Nanobody design against a Pseudoalteromonas HEAT repeat domain-containing protein

The target is a HEAT repeat domain-containing protein from Pseudoalteromonas, or possibly one domain of it: MPKTQSELDTWAERAHANDEYYEIIDSMHRKFKMCLGIADRDGPYVDMLIEAAEKGSDKAVSLLWLLGDVELVDELKLKDVPRDEQVSRRQAFITTKYRLAHKVALQGGESSMLKLISGFQHLDPQTGGQDYVKSLAFAYFFVEVVSNSEVFGRVEWTIRDLEGKMSPEEIIQANELTRDFLAQHRAL

The starting binder is a nanobody (VHH) of 126 residues: QVQLQESGGGLVQAGGSLRLSCAASGRTFSLAIMGWYRQAPGKEREFVATISRFGKTNYADSVKGRFTISRDNAKNTVYLQMNSLKPEDTAVYYCAASTKFLPPDELRNPGAMDYWGQGTQVTVSS

Folding the sequences together gives this model.
């Protein structure tokens, strides 16, 4: 079982081709549910993940990202509702997921930072598009606040890749946003 | 282009203090990683300290606790406060900059830096 986010990401790429990725993800959810005592509690699992993330659980944020399409249909109760309501519930979930990751990242949550770095390269929850400024700002934040991590090399590579794609003005915006993140981090 | 100019070197007694300054020209100072490196006679240039664009510092073990790197983006200047100086600190001190992201391990290699100053002599007498 991977011990770090870097190991998990590398393992996930190999295991996705061999179905091991989904078995390890299912195991992570089962272990988290056992820690919460969910077998003896009513209510959707997603709501309990949200509650734990509101309280600062970096693991809960990571698990929110790992809910697959099948789980989300069930957790968001999308069966037998109009398509417009399905879209609205999915968008609300994405908005909540990014808000919680942002909150926990500023508290120092490494997994939350990594989810935002990746997530903003491919999807903006408000626009459905890329936000390289936010992705780069969280990558800079990561290398500033994280002391030891096996994923440093991947974040360093991501910084170089993003800087190569972005205008000088966008990079200045990312630097300014990083300073805002650092100020908020220090105030906590 | 970034141009770097060191000042503040000189002769000092062991146990004394000096403050080195490095004035940088160019619009990219606030985006640059800044560092100090030194070269003693007959030795290779070695890492002393770096400061990230956001203020994260790293030090060589030989100077940690005695030297402090800082930066003032309003003045485009980086500083090295050197306290409790020893004769083995005698060297030419060089200011360096990189406008690319470089991890701490790569910054320990002087070859990773893009821009260099001319150097300033620090001599510590016993």
């Amino acid at each position: 079982m991977p011990k770090t986010q870097s190991e998990l990401d590398t393992w996930a790429e190999r295991a996705h081709a061999n179905d091991e990725y989904y078995e390890i993800i299912d195991s992570m959810h089962r272990k988290f549910k056992m820690c919460l005592g969910i077998a003896d509690r009513d209510g959707p699992y997603v709501d309990m993940l949200i509650e734990a993330a509101e309280k600062g659980s970096d693991k809960a944020v990571s698990l929110l990202w790992l809910l697959g399409d099948v789980e989300l249909v069930d957790e968001l109760k999308l069966k037998d509702v109009p398509r417009d309501e399905q879209v609205s519930r999915r968008q609300a979930f994405i908005t909540t997921k990014y808000r919680l990751a942002h909150k926990v990242a500023l508290q120092g949550g490494e997994s939350s930072m990594l989810k935002l770095i990746s997530g903003f390269q491919h999807l903006d929850p408000q626009t459905g598009g890329q936000d390289y400024v936010k992705s780069l700002a969280f990558a800079y934040f990561f290398v500033e606040v994280v002391s030891n991590s096996e994923v440093f090399g991947r974040v360093e590579w991501t910084i170089r890749d993003l800087e190569g794609k972005m205008s000088p003005e966008e990079i200045i915006q990312a630097n300014e946003l990083t300073r805002d993140f650092l100020a908020q981090h220090r105030a906590l | 282009q970034v141009q770097l100019q060191e000042s503040g070197g000189g002769l000092v007694q062991a146990g004394g203090s000096l403050r080195l300054s490095c004035a940088a020209s160019g619009r990219t100072f606030s985006l640059a990683i800044m560092g100090w490196y030194r070269q003693a006679p007959g030795k290779e240039r070695e890492f002393v300290a770096t400061i990230s664009r956001f203020g994260k510092t790293n030090y060589a073990d030989s100077v940690k606790g005695r030297f402090t790197i800082s930066r003032d983006n309003a003045k485009n200047t980086v500083y090295l406060q050197m306290n409790s100086l020893k004769p083995e600190d005698t060297a030419v001190y060089y200011c360096a900059a990189s406008t690319k992201f470089l991890p701490p391990d790569e910054l320990r290699n002087p070859g990773a830096m893009d821009y260099w100053g001319q150097g300033t002599q620090v001599t510590v007498s016993s």

The site is a largely helical surface near the C-terminal end of the target sequence. Numbering runs sequentially along each chain and follows no antibody scheme. In the starting model, the binder's CDR1 meets target N175 and R179, CDR2 lies around target Y140 and E144, and CDR3 reaches target V143, E156, I159 and R160. All structures and effects on binding described here are a prediction model's estimates, plausible perhaps, but not measured.

Each variant is made from the baseline, meaning the best design so far, and is compared with it.

1. The first replacement is F to L at position 54 in CDR2, where the binder's ring rests among target Y140, E144, N175, T178, R179 and L182. The modelled interface deteriorates sharply. The variant has no reliable placement on the target, so its contacts cannot be read. Leucine is hydrophobic but smaller and branched, which suggests that this pocket needs the size or flat shape of a ring.

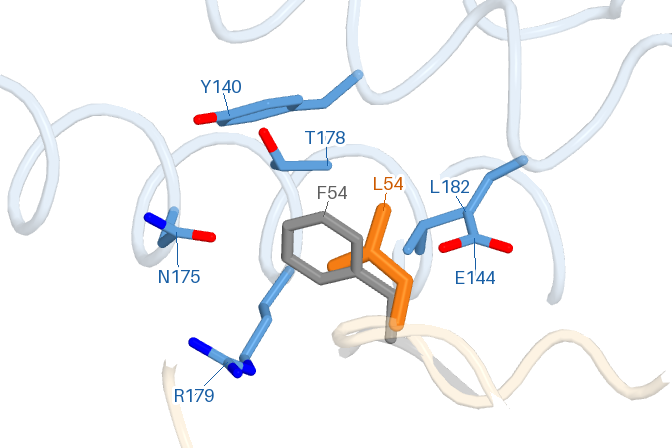
F to L at position 54, laid onto the baseline pose, with the old side chain in gray, the new one in orange, and target Y140, E144, N175, T178, R179 and L182 in blue. Here and below, any dashes link polar atoms that lie close in one sampled model; the discussion ignores those that don't recur across predictions.

2. This variant combines F to K at position 54 with F to K at position 101. Binder F54 fills the pocket just described, while F101 in CDR3 lies against target V143, E156 and I159. Predicted binding is greatly reduced, and no dependable pose emerges. Putting charged amines where rings were packed is probably costly, even with target glutamates nearby, but the loss cannot be divided between the two replacements.

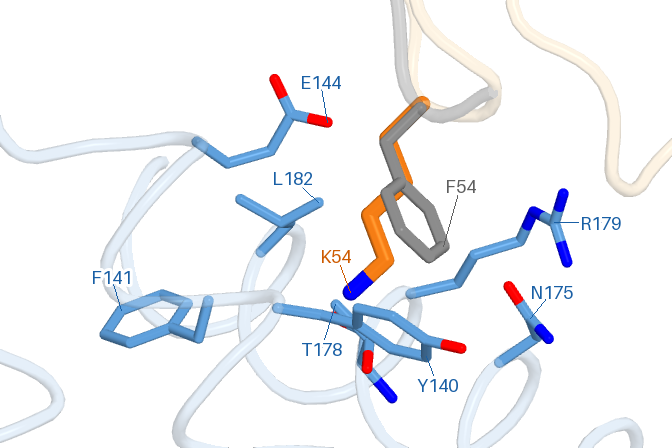
F to K at position 54, overlaid on the baseline pose among target residues including Y140, F141, E144 and L182.

3. G to Y at position 55 is paired with F to H at position 101. Binder G55 only grazes target E144, and F101 covers target V143, E156 and I159. The pair is computed to be highly unfavorable and leaves the binder's position uncertain. Tyrosine may crowd or strain the CDR2 turn, and histidine may be too polar for the valine and isoleucine opposite it. Either could be responsible.

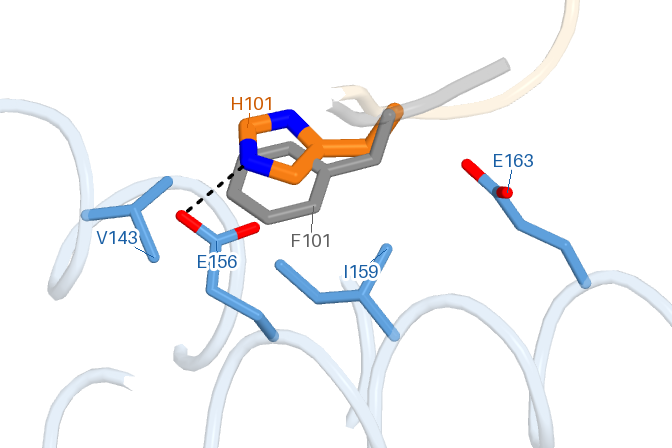
F to H at position 101, with target V143, E156, I159 and E163.

4. F to S at position 54 puts a small hydroxyl side chain in place of the ring lying between target Y140 and the helix bearing N175 to L182. The modelled interaction gets much weaker. No trustworthy pose results, presumably because serine leaves most of the pocket empty.

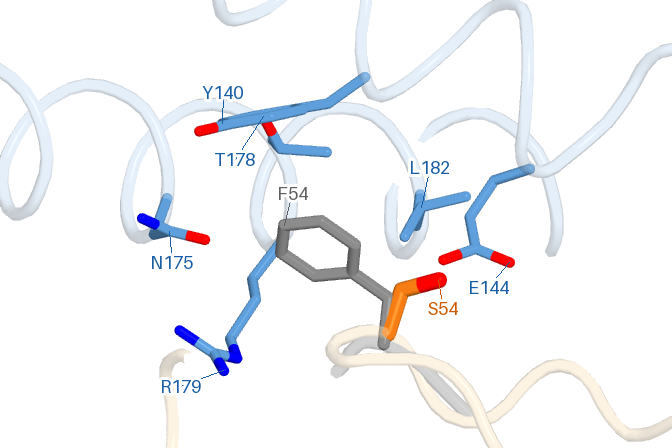
F to S at position 54, superimposed on the baseline pose near target Y140, N175, R179 and L182.

5. K to R at position 100 alters a CDR3 residue that has no consistent contact with the target. Predicted binding is improved, and this variant becomes the baseline. Binder R100 itself only brushes target E163, but binder R53 now packs against target Y140, and binder F101 gains a backbone hydrogen bond to target E163. The benefit therefore seems indirect, perhaps a small adjustment in how the loops sit.

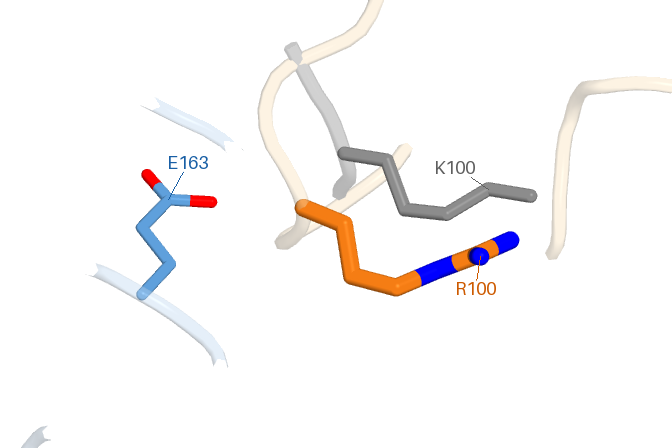
K to R at position 100, beside target E163.

6. The next replacement is P to W at position 103, where the CDR3 proline leans on target E156. The modelled interface deteriorates severely, with no convincing placement of the binder. The indole may be too bulky for the space, or the loop may depend on proline's restricted backbone to hold its shape.

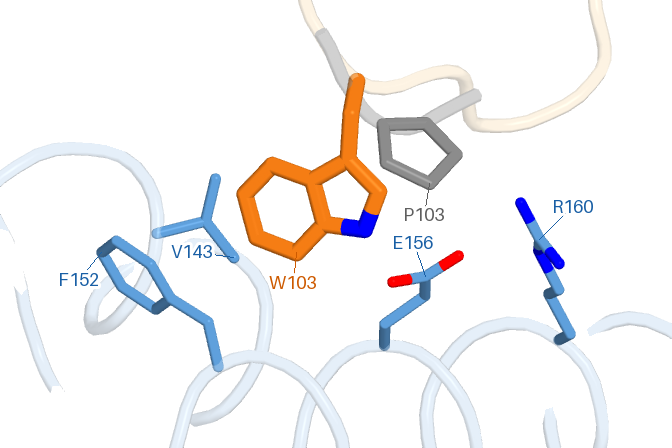
P to W at position 103, with target V143, F152, E156 and R160.

7. F to Q at position 54 offers an amide to the pocket, where the ring touches polar target residues such as E144, N175 and T178 as well as Y140 and L182. Predicted binding is strongly reduced, and the pose is unresolved. Despite its polar residues, the pocket probably presents mostly carbon surfaces, which a flexible amide would cover poorly.

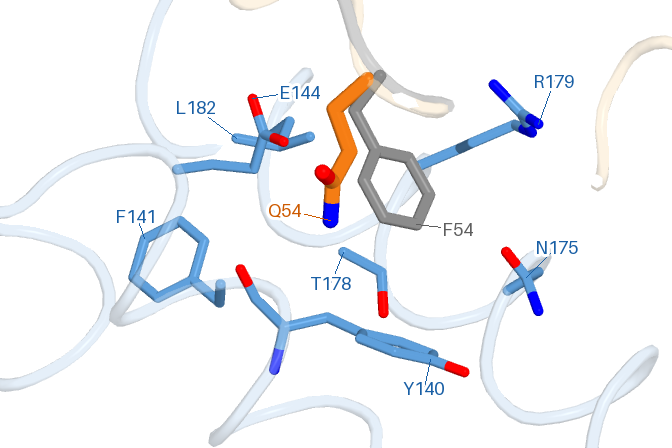
F to Q at position 54, laid onto the baseline pose near target Y140, F141, E144, N175 and T178.

8. T to E at position 99 adds a negative charge at a CDR3 position with no lasting target contact. Predicted binding is essentially unchanged, so the baseline keeps threonine. The glutamate finds no steady partner on the target either, which is consistent with its lack of effect.

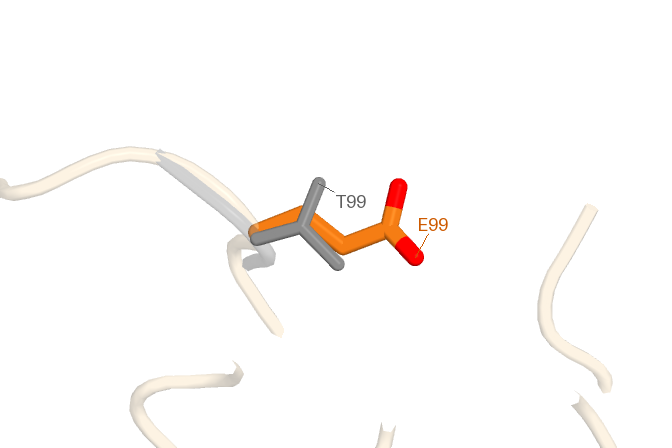
T to E at position 99, with no target residue near enough to draw.

9. F to L at position 54 is now made in the binder carrying R100, where the ring still contacts target Y140, E144, N175, T178, R179 and L182. Once more the replacement is computed to be very unfavorable and gives no reliable pose. The gain from position 100 evidently cannot make up for losing the ring.

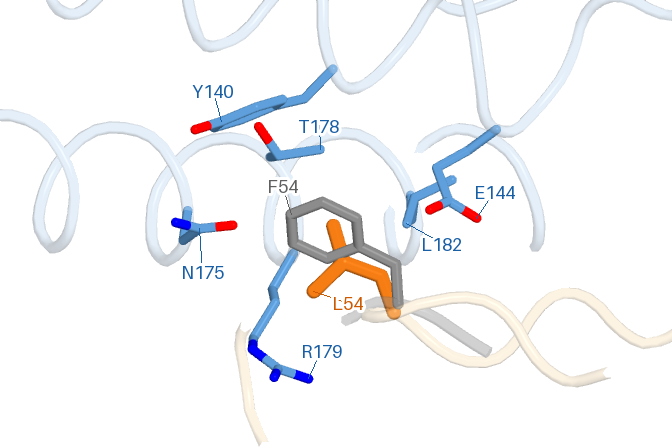
F to L at position 54 in the R100 binder, with target Y140, E144, T178 and L182 among the residues shown.

10. This variant has L to Y at position 31 and F to S at position 54. Binder L31 in CDR1 touches target I172 and N175, next to the pocket that holds binder F54. The modelled interaction gets far weaker, and the binder cannot be placed with confidence. Serine at position 54 did much the same alone in variant 4, so little can be concluded about the tyrosine.

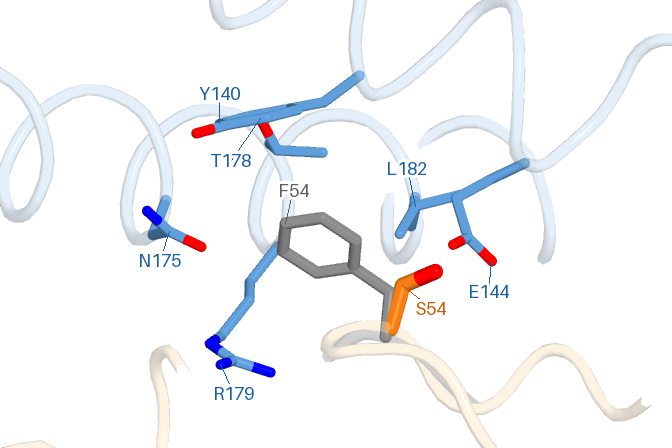
F to S at position 54, with the double variant overlaid on the baseline pose near target Y140, N175, R179 and L182.

11. E to R at position 106 reverses the charge of a CDR3 residue that forms a salt bridge with target R160. The modelled interface improves, and R106 joins R100 in the baseline. The new arginine makes no steady target contact, and the pose shifts. Binder G55 gains a backbone hydrogen bond to target E144, binder K56 a hydrogen bond to target S147, and binder F101 packing against target Y140. In exchange, binder S30 loses its backbone hydrogen bond to target R179, and binder L31 and R53 stop packing against target N175 and Y140, respectively. Breaking the salt bridge may free the binder to settle into a better overall fit.

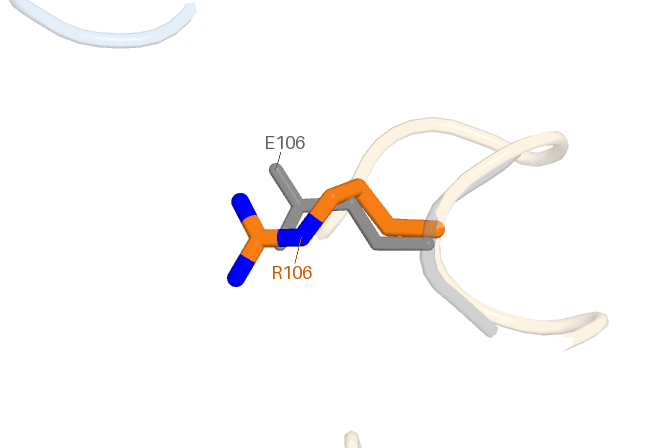
E to R at position 106, with the earlier binder laid onto the new pose and no target residue close enough to show.

12. T to V at position 99 exchanges a hydroxyl for a methyl group on a residue that still has no regular target contact. Predicted binding is greatly reduced. Valine does not engage the target either, but the three contacts gained in variant 11 disappear. The CDR1 contacts with target N175 and R179 return, and binder R53 forms a salt bridge with target E163. Since glutamate was tolerated, albeit in an earlier baseline, a polar side chain here may help to shape CDR3. No direct contact explains the loss.

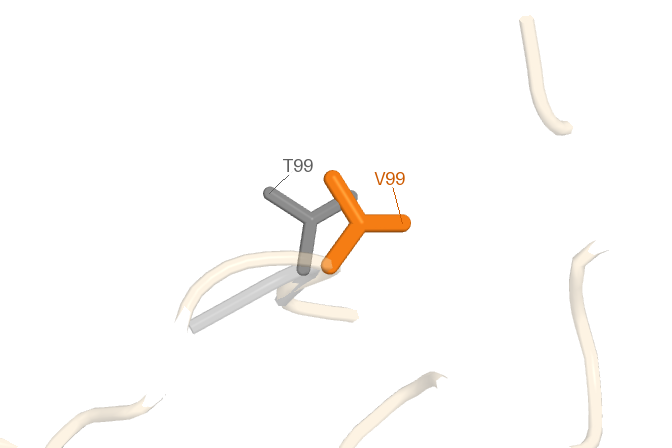
T to V at position 99, with the earlier binder superimposed on the new pose and no target residue within drawing range.

13. Two CDR2 replacements come together, K to R at position 56 and T to L at position 57. Binder K56 lies against target E144, makes a backbone hydrogen bond to it and also bonds to target S147, whereas T57 has no stable target contact. The modelled interaction gets stronger, and both replacements are carried forward. R56 keeps the lysine's contacts and adds hydrogen bonds to the backbone of target V143, E144 and V146, while L57 finds no steady partner. Elsewhere, binder R100 comes to rest on target E156, and binder G55 loses its bond to target E144. A guanidinium group can donate to several carbonyls at the end of a helix, which is a plausible explanation, but neither replacement is tested alone.

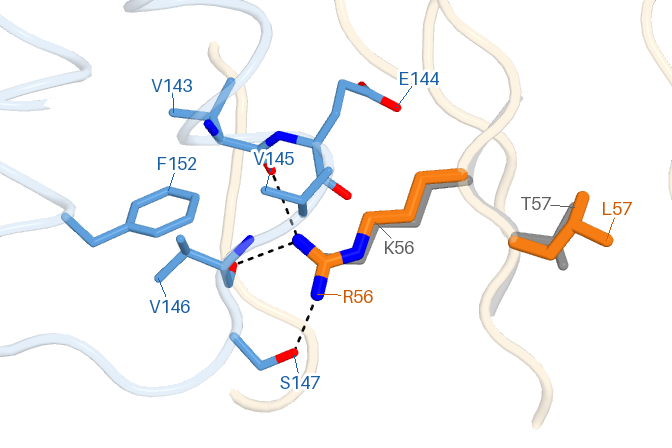
K to R at position 56 and T to L at position 57, with target V143 through S147 and F152.

14. D to Y at position 105 places a large aromatic side chain where the CDR3 aspartate only skims target N148. This is computed to be strongly unfavorable. The tyrosine does pack against target F152 and hydrogen bond to target E156. Binder P103 and R106 also meet that glutamate, and binder R53 gains a backbone hydrogen bond to target R179. However, binder R56 loses target S147, and binder R100 no longer packs against target E156. The new contacts may come at the price of a poorer loop arrangement, though the size of the loss is not well explained.

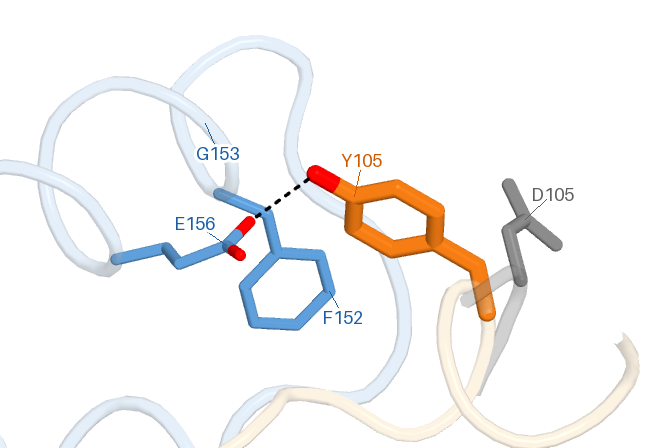
D to Y at position 105, with the earlier binder laid onto the new pose beside target F152, G153 and E156.

15. F to L at position 101 changes a residue that sits on target Y140, V143 and I159 and makes a backbone hydrogen bond to target E156. The modelled interface deteriorates markedly. Leucine keeps target Y140 and V143 but loses I159 and the hydrogen bond. Binder R100 gains a salt bridge with target E156, while binder R53 and R56 lose their bonds to target Y140 and S147, respectively. The ring probably spans this hydrophobic patch in a way that leucine cannot, steadying CDR2 as it does so.

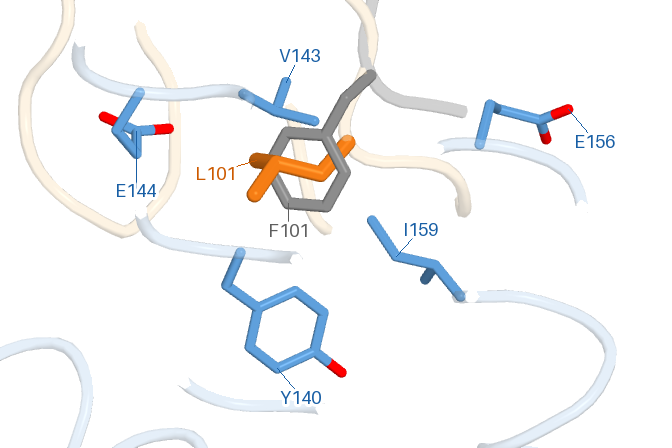
F to L at position 101, with target Y140, V143, E144, E156 and I159.

16. R to S at position 100 shortens a side chain that rests on target E156, close to the like charge of target R160. Predicted binding stays about the same, and the baseline retains arginine. Serine still touches target E156 and forms a hydrogen bond to target R160. That bond and the relief of repulsion may offset whatever the longer side chain provides, so arginine does not appear essential in this pose.

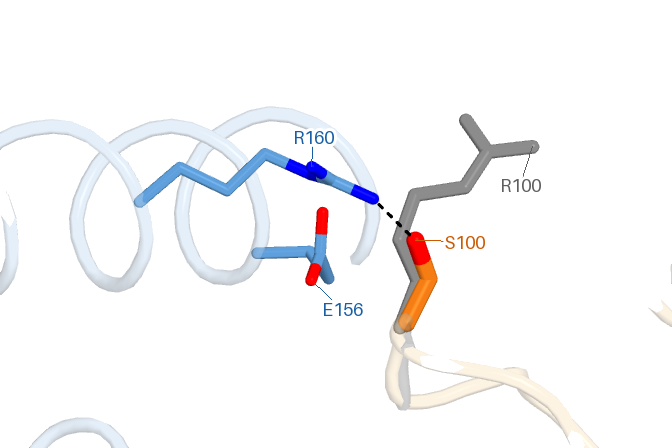
R to S at position 100, with target E156 and R160.

The best design is variant 13, which carries K to R at position 56, T to L at position 57, K to R at position 100 and E to R at position 106. Its interface is modelled with confidence, and its predicted binding is greatly improved over the start.

Its sequence is: QVQLQESGGGLVQAGGSLRLSCAASGRTFSLAIMGWYRQAPGKEREFVATISRFGRLNYADSVKGRFTISRDNAKNTVYLQMNSLKPEDTAVYYCAASTRFLPPDRLRNPGAMDYWGQGTQVTVSS

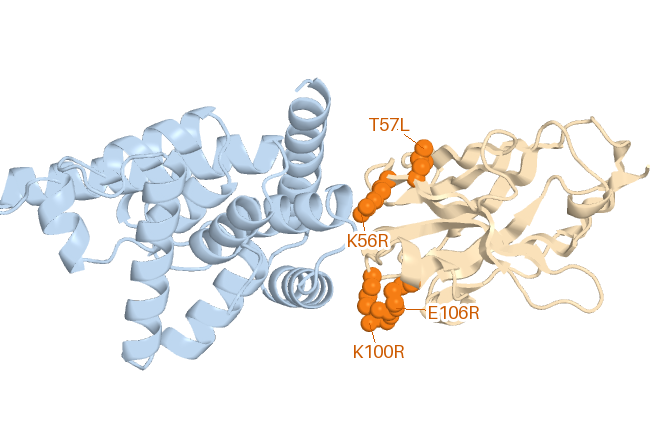
The whole final complex, with the target in pale blue, the binder in pale orange, and the side chains that differ from the start as orange spheres.

Against this target, the predictions favor a binder built around two phenylalanines. Binder F54 fills the pocket formed by target Y140, E144, N175, T178, R179 and L182, and binder F101 spans target Y140, V143 and I159. Leucine is a poor substitute at either position, as are serine and glutamine at position 54. Around the rings, the favored design uses CDR2 hydrogen bond donors: S52 to target E144, R53 to target Y140 and N175, and R56 to target S147 and the backbone just before it. R56 is tested only together with L57.

In CDR3, the predictions favor proline over tryptophan at position 103, which ends up against target F152. They also favor arginine over glutamate at position 106, even at the cost of a salt bridge. Position 100 is more permissive, with arginine preferred to lysine and serine about equal to arginine in the final pose. Valine at position 99 and tyrosine at position 105 are best avoided. Those two cases show that a residue with no steady target contact can still matter, and that added contacts need not improve predicted binding.